Engineer: The binder covers an N-terminal helix, partly nonpolar and partly arginine-rich, and nearby loops of 5-formyltetrahydrofolate cyclo-ligase from Panacagrimonas.

The target: MNSAVSVALEKAQRRRELRAARATITSAAAHQHAIRAARNLMRLPSLRRARHVAVYLAAGSELDTNVLIRALHRAGKCVLVPAIAPGPDTAMRMIPLDPHAPLRRRRHGIREPARRRRVARSRIDVLVLPLRGFDGSGTRLGSGAGYYDRWLARQRPRPFCVGFAYALQEVDALPREPWDQPLDAVCTERGLRYFSRR

The starting 85-residue minibinder: MKNKKFSEKEEEELEELQDDFYIKYGEKIKEIEKKYPKNSKEYKKELKKAGEEVVKEYAEKAMKDFPDELAMFLIKEMMKFVLKN

Co-folded model of the target and the binder:
Amino acid sequence: MNSAVSVALEKAQRRRELRAARATITSAAAHQHAIRAARNLMRLPSLRRARHVAVYLAAGSELDTNVLIRALHRAGKCVLVPAIAPGPDTAMRMIPLDPHAPLRRRRHGIREPARRRRVARSRIDVLVLPLRGFDGSGTRLGSGAGYYDRWLARQRPRPFCVGFAYALQEVDALPREPWDQPLDAVCTERGLRYFSRR
Amino acid sequence: MKNKKFSEKEEEELEELQDDFYIKYGEKIKEIEKKYPKNSKEYKKELKKAGEEVVKEYAEKAMKDFPDELAMFLIKEMMKFVLKN
Repeated sequence: MNSAVSVALEKAQRRRELRAARATITSAAAHQHAIRAARNLMRLPSLRRARHVAVYLAAGSELDTNVLIRALHRAGKCVLVPAIAPGPDTAMRMIPLDPHAPLRRRRHGIREPARRRRVARSRIDVLVLPLRGFDGSGTRLGSGAGYYDRWLARQRPRPFCVGFAYALQEVDALPREPWDQPLDAVCTERGLRYFSRR
Repeated sequence: MKNKKFSEKEEEELEELQDDFYIKYGEKIKEIEKKYPKNSKEYKKELKKAGEEVVKEYAEKAMKDFPDELAMFLIKEMMKFVLKN
């Protein structure tokens, strides 16, 4: 088995395991974890200094970001959300989220026709990103589509990357491929953890 | 024409199917590696056969359960992945 196939297999097995673990979290617990994680993240020094913060709009099993987004807006931050056209081939962009816009979103942020989207020109100071899993070295297991890895590869300077996750999404080790973008920190309902990578 | 929309559930289910494909394909490779020396004619023949069988199986599942655009995306990714091996 070549190494690319072996890594894909290991990532797939980890996603399967983590989906099963995530399914044990009740809606009430998920809500409380989202509140605690948002409170913990607001203590991150890089976030406190940040002006432009990119945050995902939660989909499916992702840790919800509504409380966090409201807290960021109350703190005067410019919040940006990912926008991509339907289909996996379109590049991800960050667009500003109006503080008074409804937070209910379709799967790719603000719903617009793909013909034209407003693209943020400002540098992103902090990226709050979703994950399927993480390990103690800051390796992130994503959805497999690679949107964040490709987007991060183009960012100069690189934003401070913090994963926003449930504590149970930690695993002992994850494989890392050359194009995978690691985390600088992870924030869960249990607190913040920094990784030694930059 | 306006862009096609996919539900959050459909995207998560597609990821699950893709992961199941990787796992099934990996199991087949491990079986082949136990039986044949790496790089033998038999190994290469069986590897090609296993890739085709697993892609066919999961393509049928994708076409059954997902909108055509998502199914075709997954089928192309599976075929590309197998051909790299």

Analyst: Every structure and outcome here is predicted by a model, with nothing measured in a lab. Each round makes swaps in the best binder so far, the reference.

Engineer: Do N3F, E8D, E11Q and E33S make a better binder? N3 has no steady contact. In the binder's first helix, E8 touches target A59, G60 and R107, E11 pairs with target R107, and E33 hydrogen-bonds to target M1.

Analyst: No, it is predicted to be little different, so the reference stays. The pose shifts, D8 keeps only target A59, Q11 loses its salt bridge, S33 grazes target M1 and F3 finds no partner.

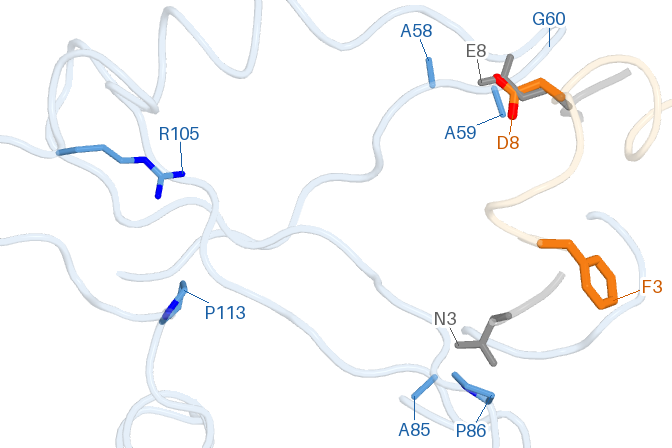
E8D and N3F near target A59, G60 and P113, with old side chains gray, new ones orange and target residues blue. Throughout, dashed lines are the polar contacts of just the one model drawn; the discussion ignores those that don't recur across predictions.

Engineer: Does binding survive E8D alone, shortening the side chain beside target A59, G60 and R107?

Analyst: Yes, and predicted binding improves, making this the reference. D8 again touches only target A59 in a shifted pose, so contacts don't explain the gain. The three accompanying swaps in the previous round apparently offset it.

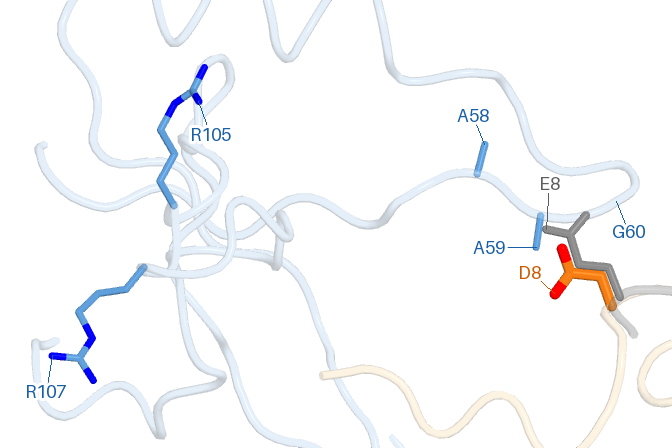
E8D beside target A59, G60 and R107.

Engineer: What consequence do K2R, E15V, I23F and K30E have? K2 grazes target I84, E15 forms salt bridges with target R19 and R132, I23 nestles among target L9, A12, Q13 and R16, and K30 meets target M1.

Analyst: Predicted binding becomes much weaker, with no reliable pose. Lost charge pairing or crowding by the ring could contribute, but neither is isolated.

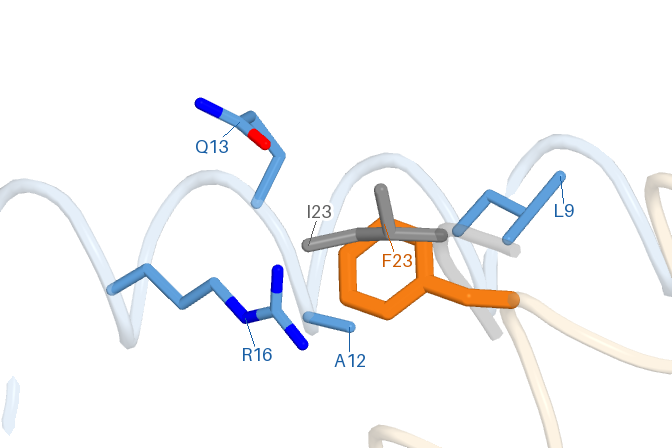
I23F among target L9, A12, Q13 and R16.

Engineer: What does F73Q do to affinity? F73, in the binder's third helix, has no steady target contact.

Analyst: It leaves predicted affinity about the same, and the reference stands. Q73 also has no partner, suggesting this position matters little to the interface.

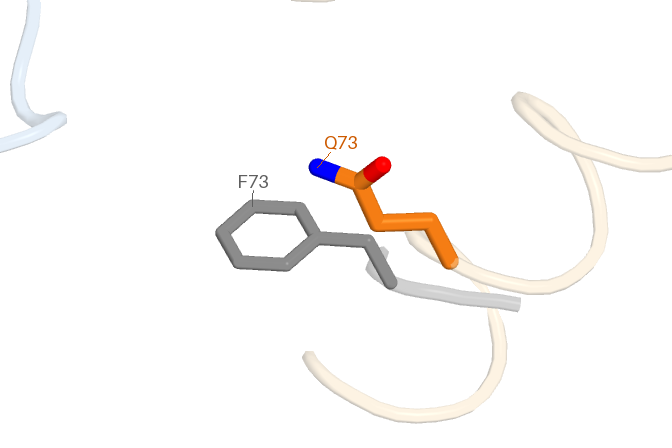
F73Q, with no target residue close enough to draw.

Engineer: Could E12D, E15R, I29V and E33M weaken the interaction? E12 hydrogen-bonds to target S61, E15 pairs with target R19 and R132, I29 touches target M1 and V5, and E33 holds target M1.

Analyst: Unlikely; it is predicted to stay similar, so the reference remains. In a shifted pose, R15 of the binder meets target A145, while V29 and M33 touch target M1. D12 now pairs with target R132, perhaps offsetting the lost glutamate at 15.

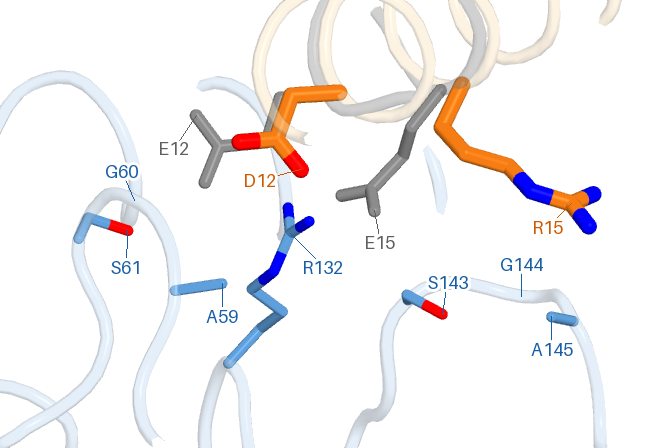
E15R and E12D near target S61, R132 and A145.

Engineer: Is the binder improved by I29M, where isoleucine rests against target M1 and V5?

Analyst: It appears not; modelled binding worsens. The pose shifts, but methionine keeps both partners, leaving the cause unclear. A compact, branched side chain may fit better than a long, flexible one.

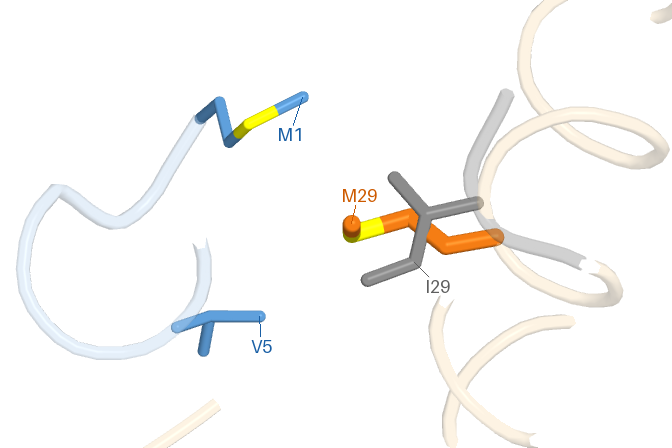
I29M beside target M1 and V5.

Engineer: Does E15N make a better binder? Besides its two salt bridges, E15 lies against target R15 and S143.

Analyst: No, a far worse one in the prediction. N15 only brushes target S143, the pose moves, and E12 loses its bond to target S61. A shorter, neutral side chain presumably cannot replace an acid between arginines, and no neighbour takes over.

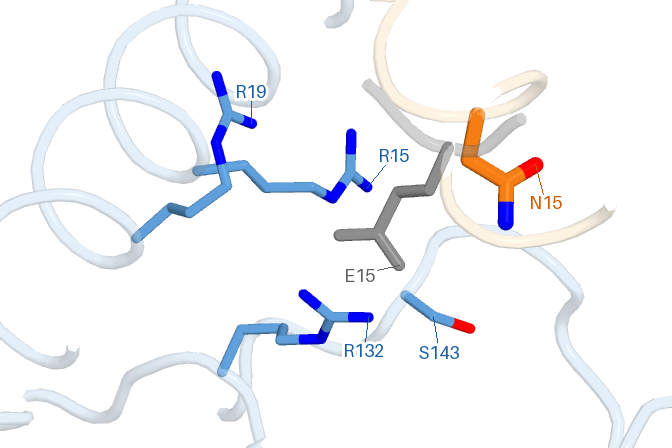
E15N near target R15, R19, R132 and S143.

Engineer: Does binding survive E12V, E15K, E16D and F81Y intact? E12 bonds to target S61, E15 pairs with target R19 and R132, E16 touches target R19, and F81, in the third helix, covers target V5 and A8.

Analyst: No, predicted binding weakens sharply. The binder shifts, putting V12 on target S143 and K15 on target G144, with Y81 scarcely engaged. D16 pairs with target R19 and R132, so bridging those arginines is apparently insufficient.

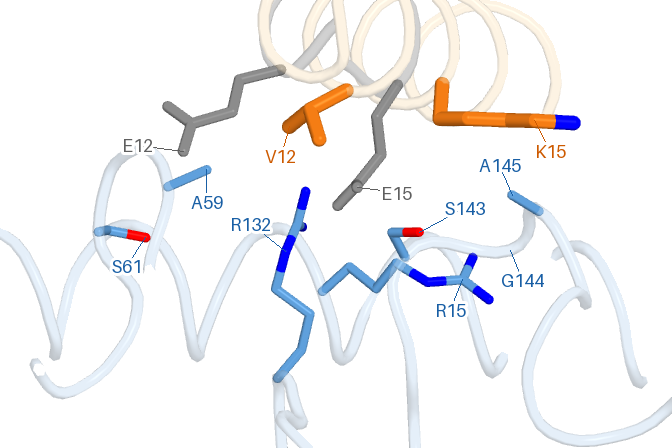
E15K and E12V near target R132, S143 and G144.

Engineer: What follows from F81D alone, replacing the ring on target V5 and A8?

Analyst: Computed binding becomes weaker. D81 only skims target N2 and V5, and the shifted binder loses packing at Y22, E33 and N85. A short, charged side chain probably suits this nonpolar patch poorly.

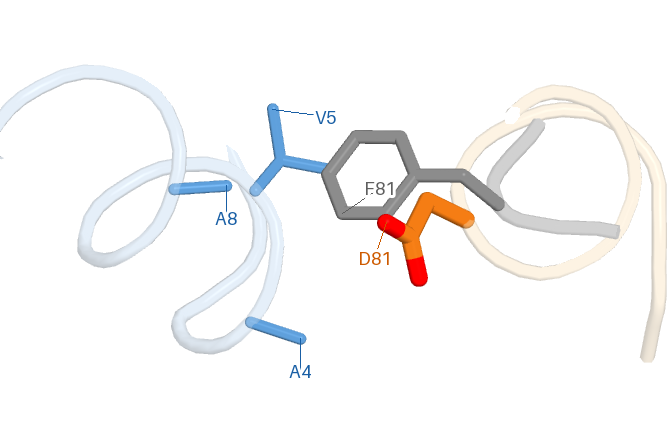
F81D beside target A4, V5 and A8.

Engineer: What do E12Q, E33A, A59S and N85L do to affinity? E12, E33 and the terminal N85 hydrogen-bond to target S61, M1 and N2 respectively. Binder A59, in the second helix, has no steady contact.

Analyst: They greatly reduce predicted affinity. All three bonds go, and Y25 leaves target V5, although L85 still touches target N2 and V5. S59 stays unengaged. The losses may add up, but no single swap can be blamed.

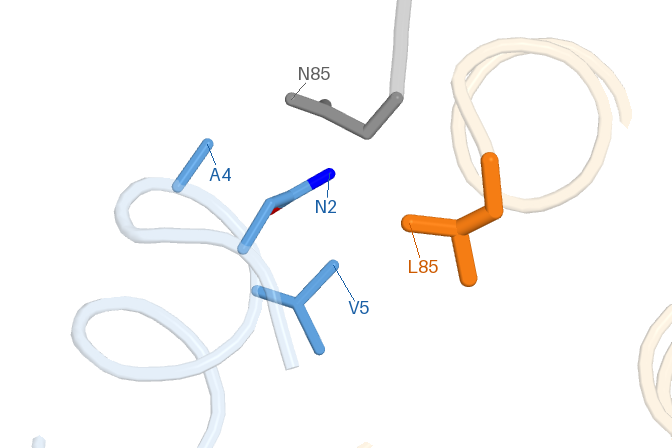
N85L beside target N2, A4 and V5.

Engineer: Could M1P, N3F, Q18R and Y22H weaken the interaction? In the binder's opening loop, M1 and N3 graze target I84. Q18 has no steady partner, and Y22 rests on target A8 and A12.

Analyst: Unlikely; they are predicted to strengthen it, and all four join the reference. F3 settles against target V81, A83, R111, E112 and P113. P1 is unengaged, R18 skims target S143 to A145, and H22 keeps target A8. The new aromatic packing is a plausible cause, though F3 lacks it in the first round, so context seems to matter.

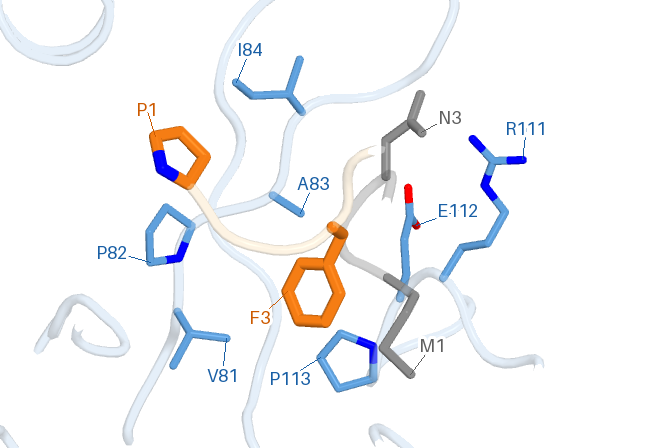
M1P and N3F near target V81, A83 and P113, with the old binder laid onto the new pose.

Engineer: Is this binder improved by E12L, E16A, E33R and F81P? E12 touches target G60 and S61, E16 target R19, E33 target M1, and F81 target A4, V5 and A8.

Analyst: It appears not; expected binding worsens greatly. The pose shifts, L12 and A16 make only glancing contact, and P81 disengages, while R33 keeps the bond to target M1. Removing acids near arginines and putting proline in a helix are both plausible costs.

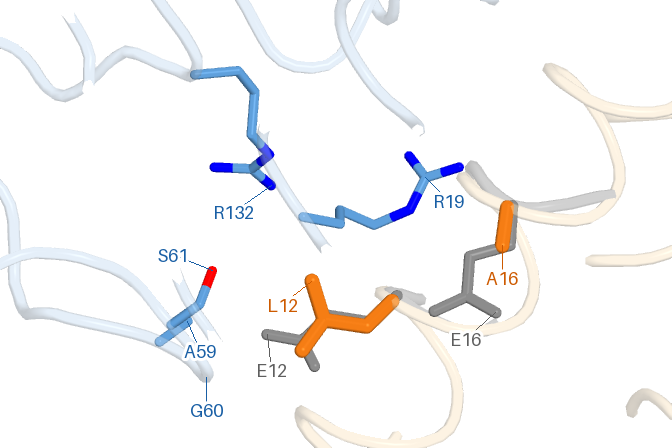
E12L and E16A near target R19, G60, S61 and R132.

Engineer: Do K2Y, K5E, E77T and N85L make a better binder? K2 brushes target L57 and P82, K5 has no steady partner, E77 grazes target G144, and N85 touches target N2 and V5.

Analyst: No, a worse one by prediction. Y2 grazes target I84, E5 and T77 are unengaged, and L85 keeps both partners. The cost may be indirect, since F3 loses target P113 and Y25 loses target V5.

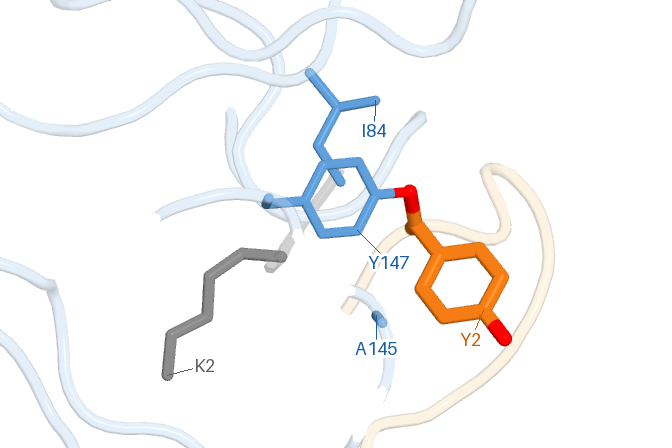
K2Y near target I84, A145 and Y147, with the old binder laid onto the new pose.

Engineer: Does binding survive H22Y, Y25F, E33S and F81Y intact? H22 meets target A8, Y25 target V5, E33 target M1, and F81 target A4, V5 and A8.

Analyst: No, modelled binding weakens severely. Y22 moves to target A12 and Y81 bonds to the backbone of target V5, but F25 and S33 disengage, and I29 and K30 lose packing. A looser hold on the target's N-terminus may be responsible.

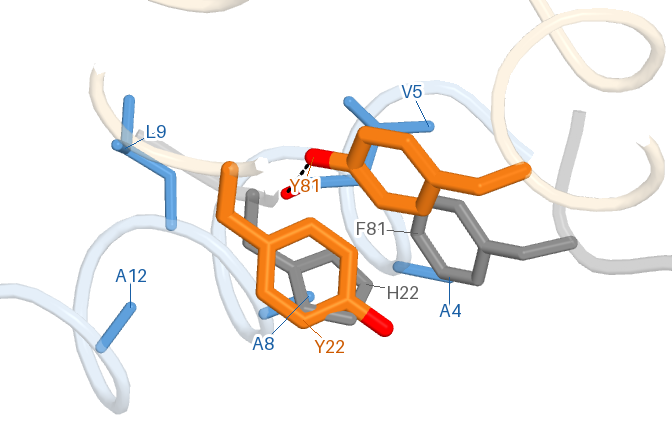
F81Y and H22Y near target V5, A8 and A12.

Engineer: What consequence do F3P, I23V, K30P and N85Y have? F3 covers the patch around target V81, I23 sits among target L9, A12, Q13 and R16, K30 touches target M1, and N85 target N2 and V5.

Analyst: Predicted binding becomes weaker. The pose shifts, neither proline engages, V23 keeps only target A12 and R16, and Y85 grazes target A4. Lost packing at several sites probably contributes.

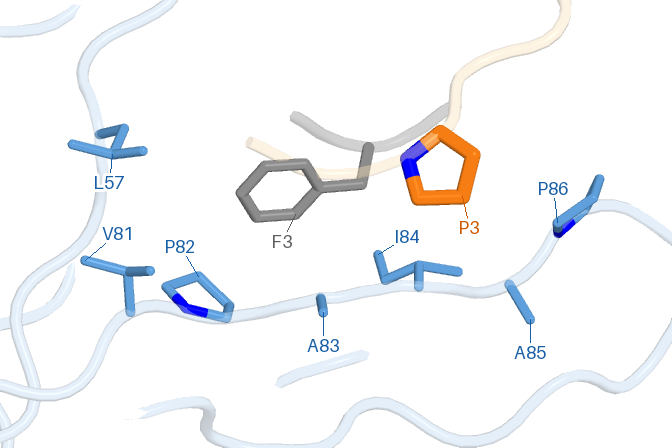
F3P near target V81, A83 and I84.

Engineer: What does I23K alone do to affinity, at that site among target L9, A12, Q13 and R16?

Analyst: It reduces predicted affinity steeply, leaving no dependable pose. Lysine would likely bring a positive charge into nonpolar packing, right beside target R16.

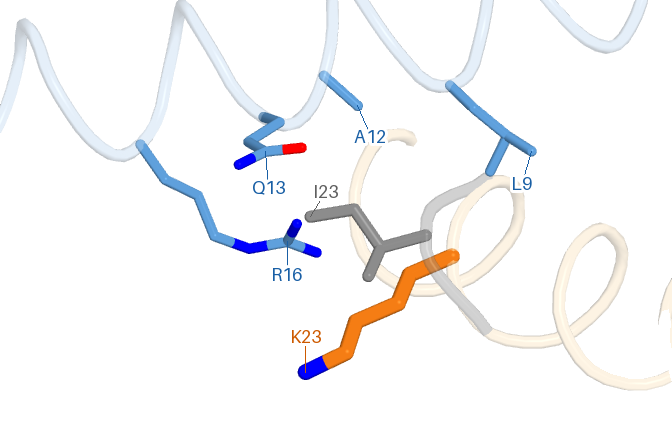
I23K among target L9, A12, Q13 and R16.

Engineer: Could P1T, E15Q, Y25F and K38S weaken the interaction? Loop residues P1 and K38 lack steady contacts, E15 pairs with target R19 and R132, and Y25 touches target V5.

Analyst: Yes, weakening is predicted. T1 grazes target I84, F25 keeps target V5, and S38 stays unengaged. Q15 trades both salt bridges for a bond to the backbone of target S143. The missing charge may matter, even though E12 and E16 pick up those arginines.

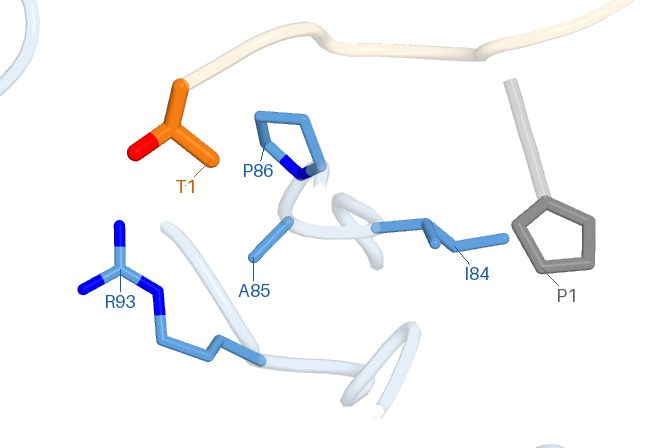
P1T near target I84, A85 and P86, with the old binder laid onto the new pose.

Engineer: Which design comes out best overall?

Analyst: The one carrying M1P, N3F, E8D, Q18R and Y22H. Its interface is confidently modelled, and it is predicted to bind better than the start.

Its sequence: PKFKKFSDKEEEELEELRDDFHIKYGEKIKEIEKKYPKNSKEYKKELKKAGEEVVKEYAEKAMKDFPDELAMFLIKEMMKFVLKN

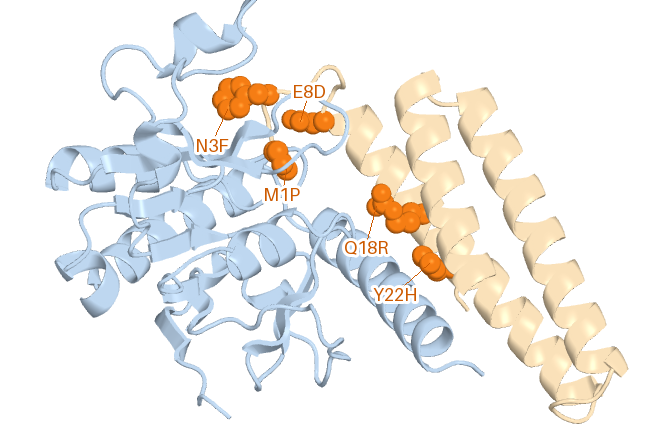
The whole final complex, target pale blue and binder pale orange, with side chains that differ from the start as orange spheres.

Engineer: What does this target want from a binder?

Analyst: The predictions favor acids facing its arginines and nonpolar side chains along the start of its helix. Single swaps support glutamate at binder position 15, isoleucine at 23 and 29, phenylalanine at 81, and aspartate over glutamate at 8. Binder D19 and D20 add salt bridges but are untested. F3 on the strand and loop patch, Y25 on target V5, and the backbone bonds made by E12 and E33 have support only from combined swaps.

The predictions argue against lysine at 23, aspartate at 81 and methionine at 29. Replacing E15 is also risky: it is tolerated only in the round where D12 reaches target R132, and similar handovers fail to rescue other designs.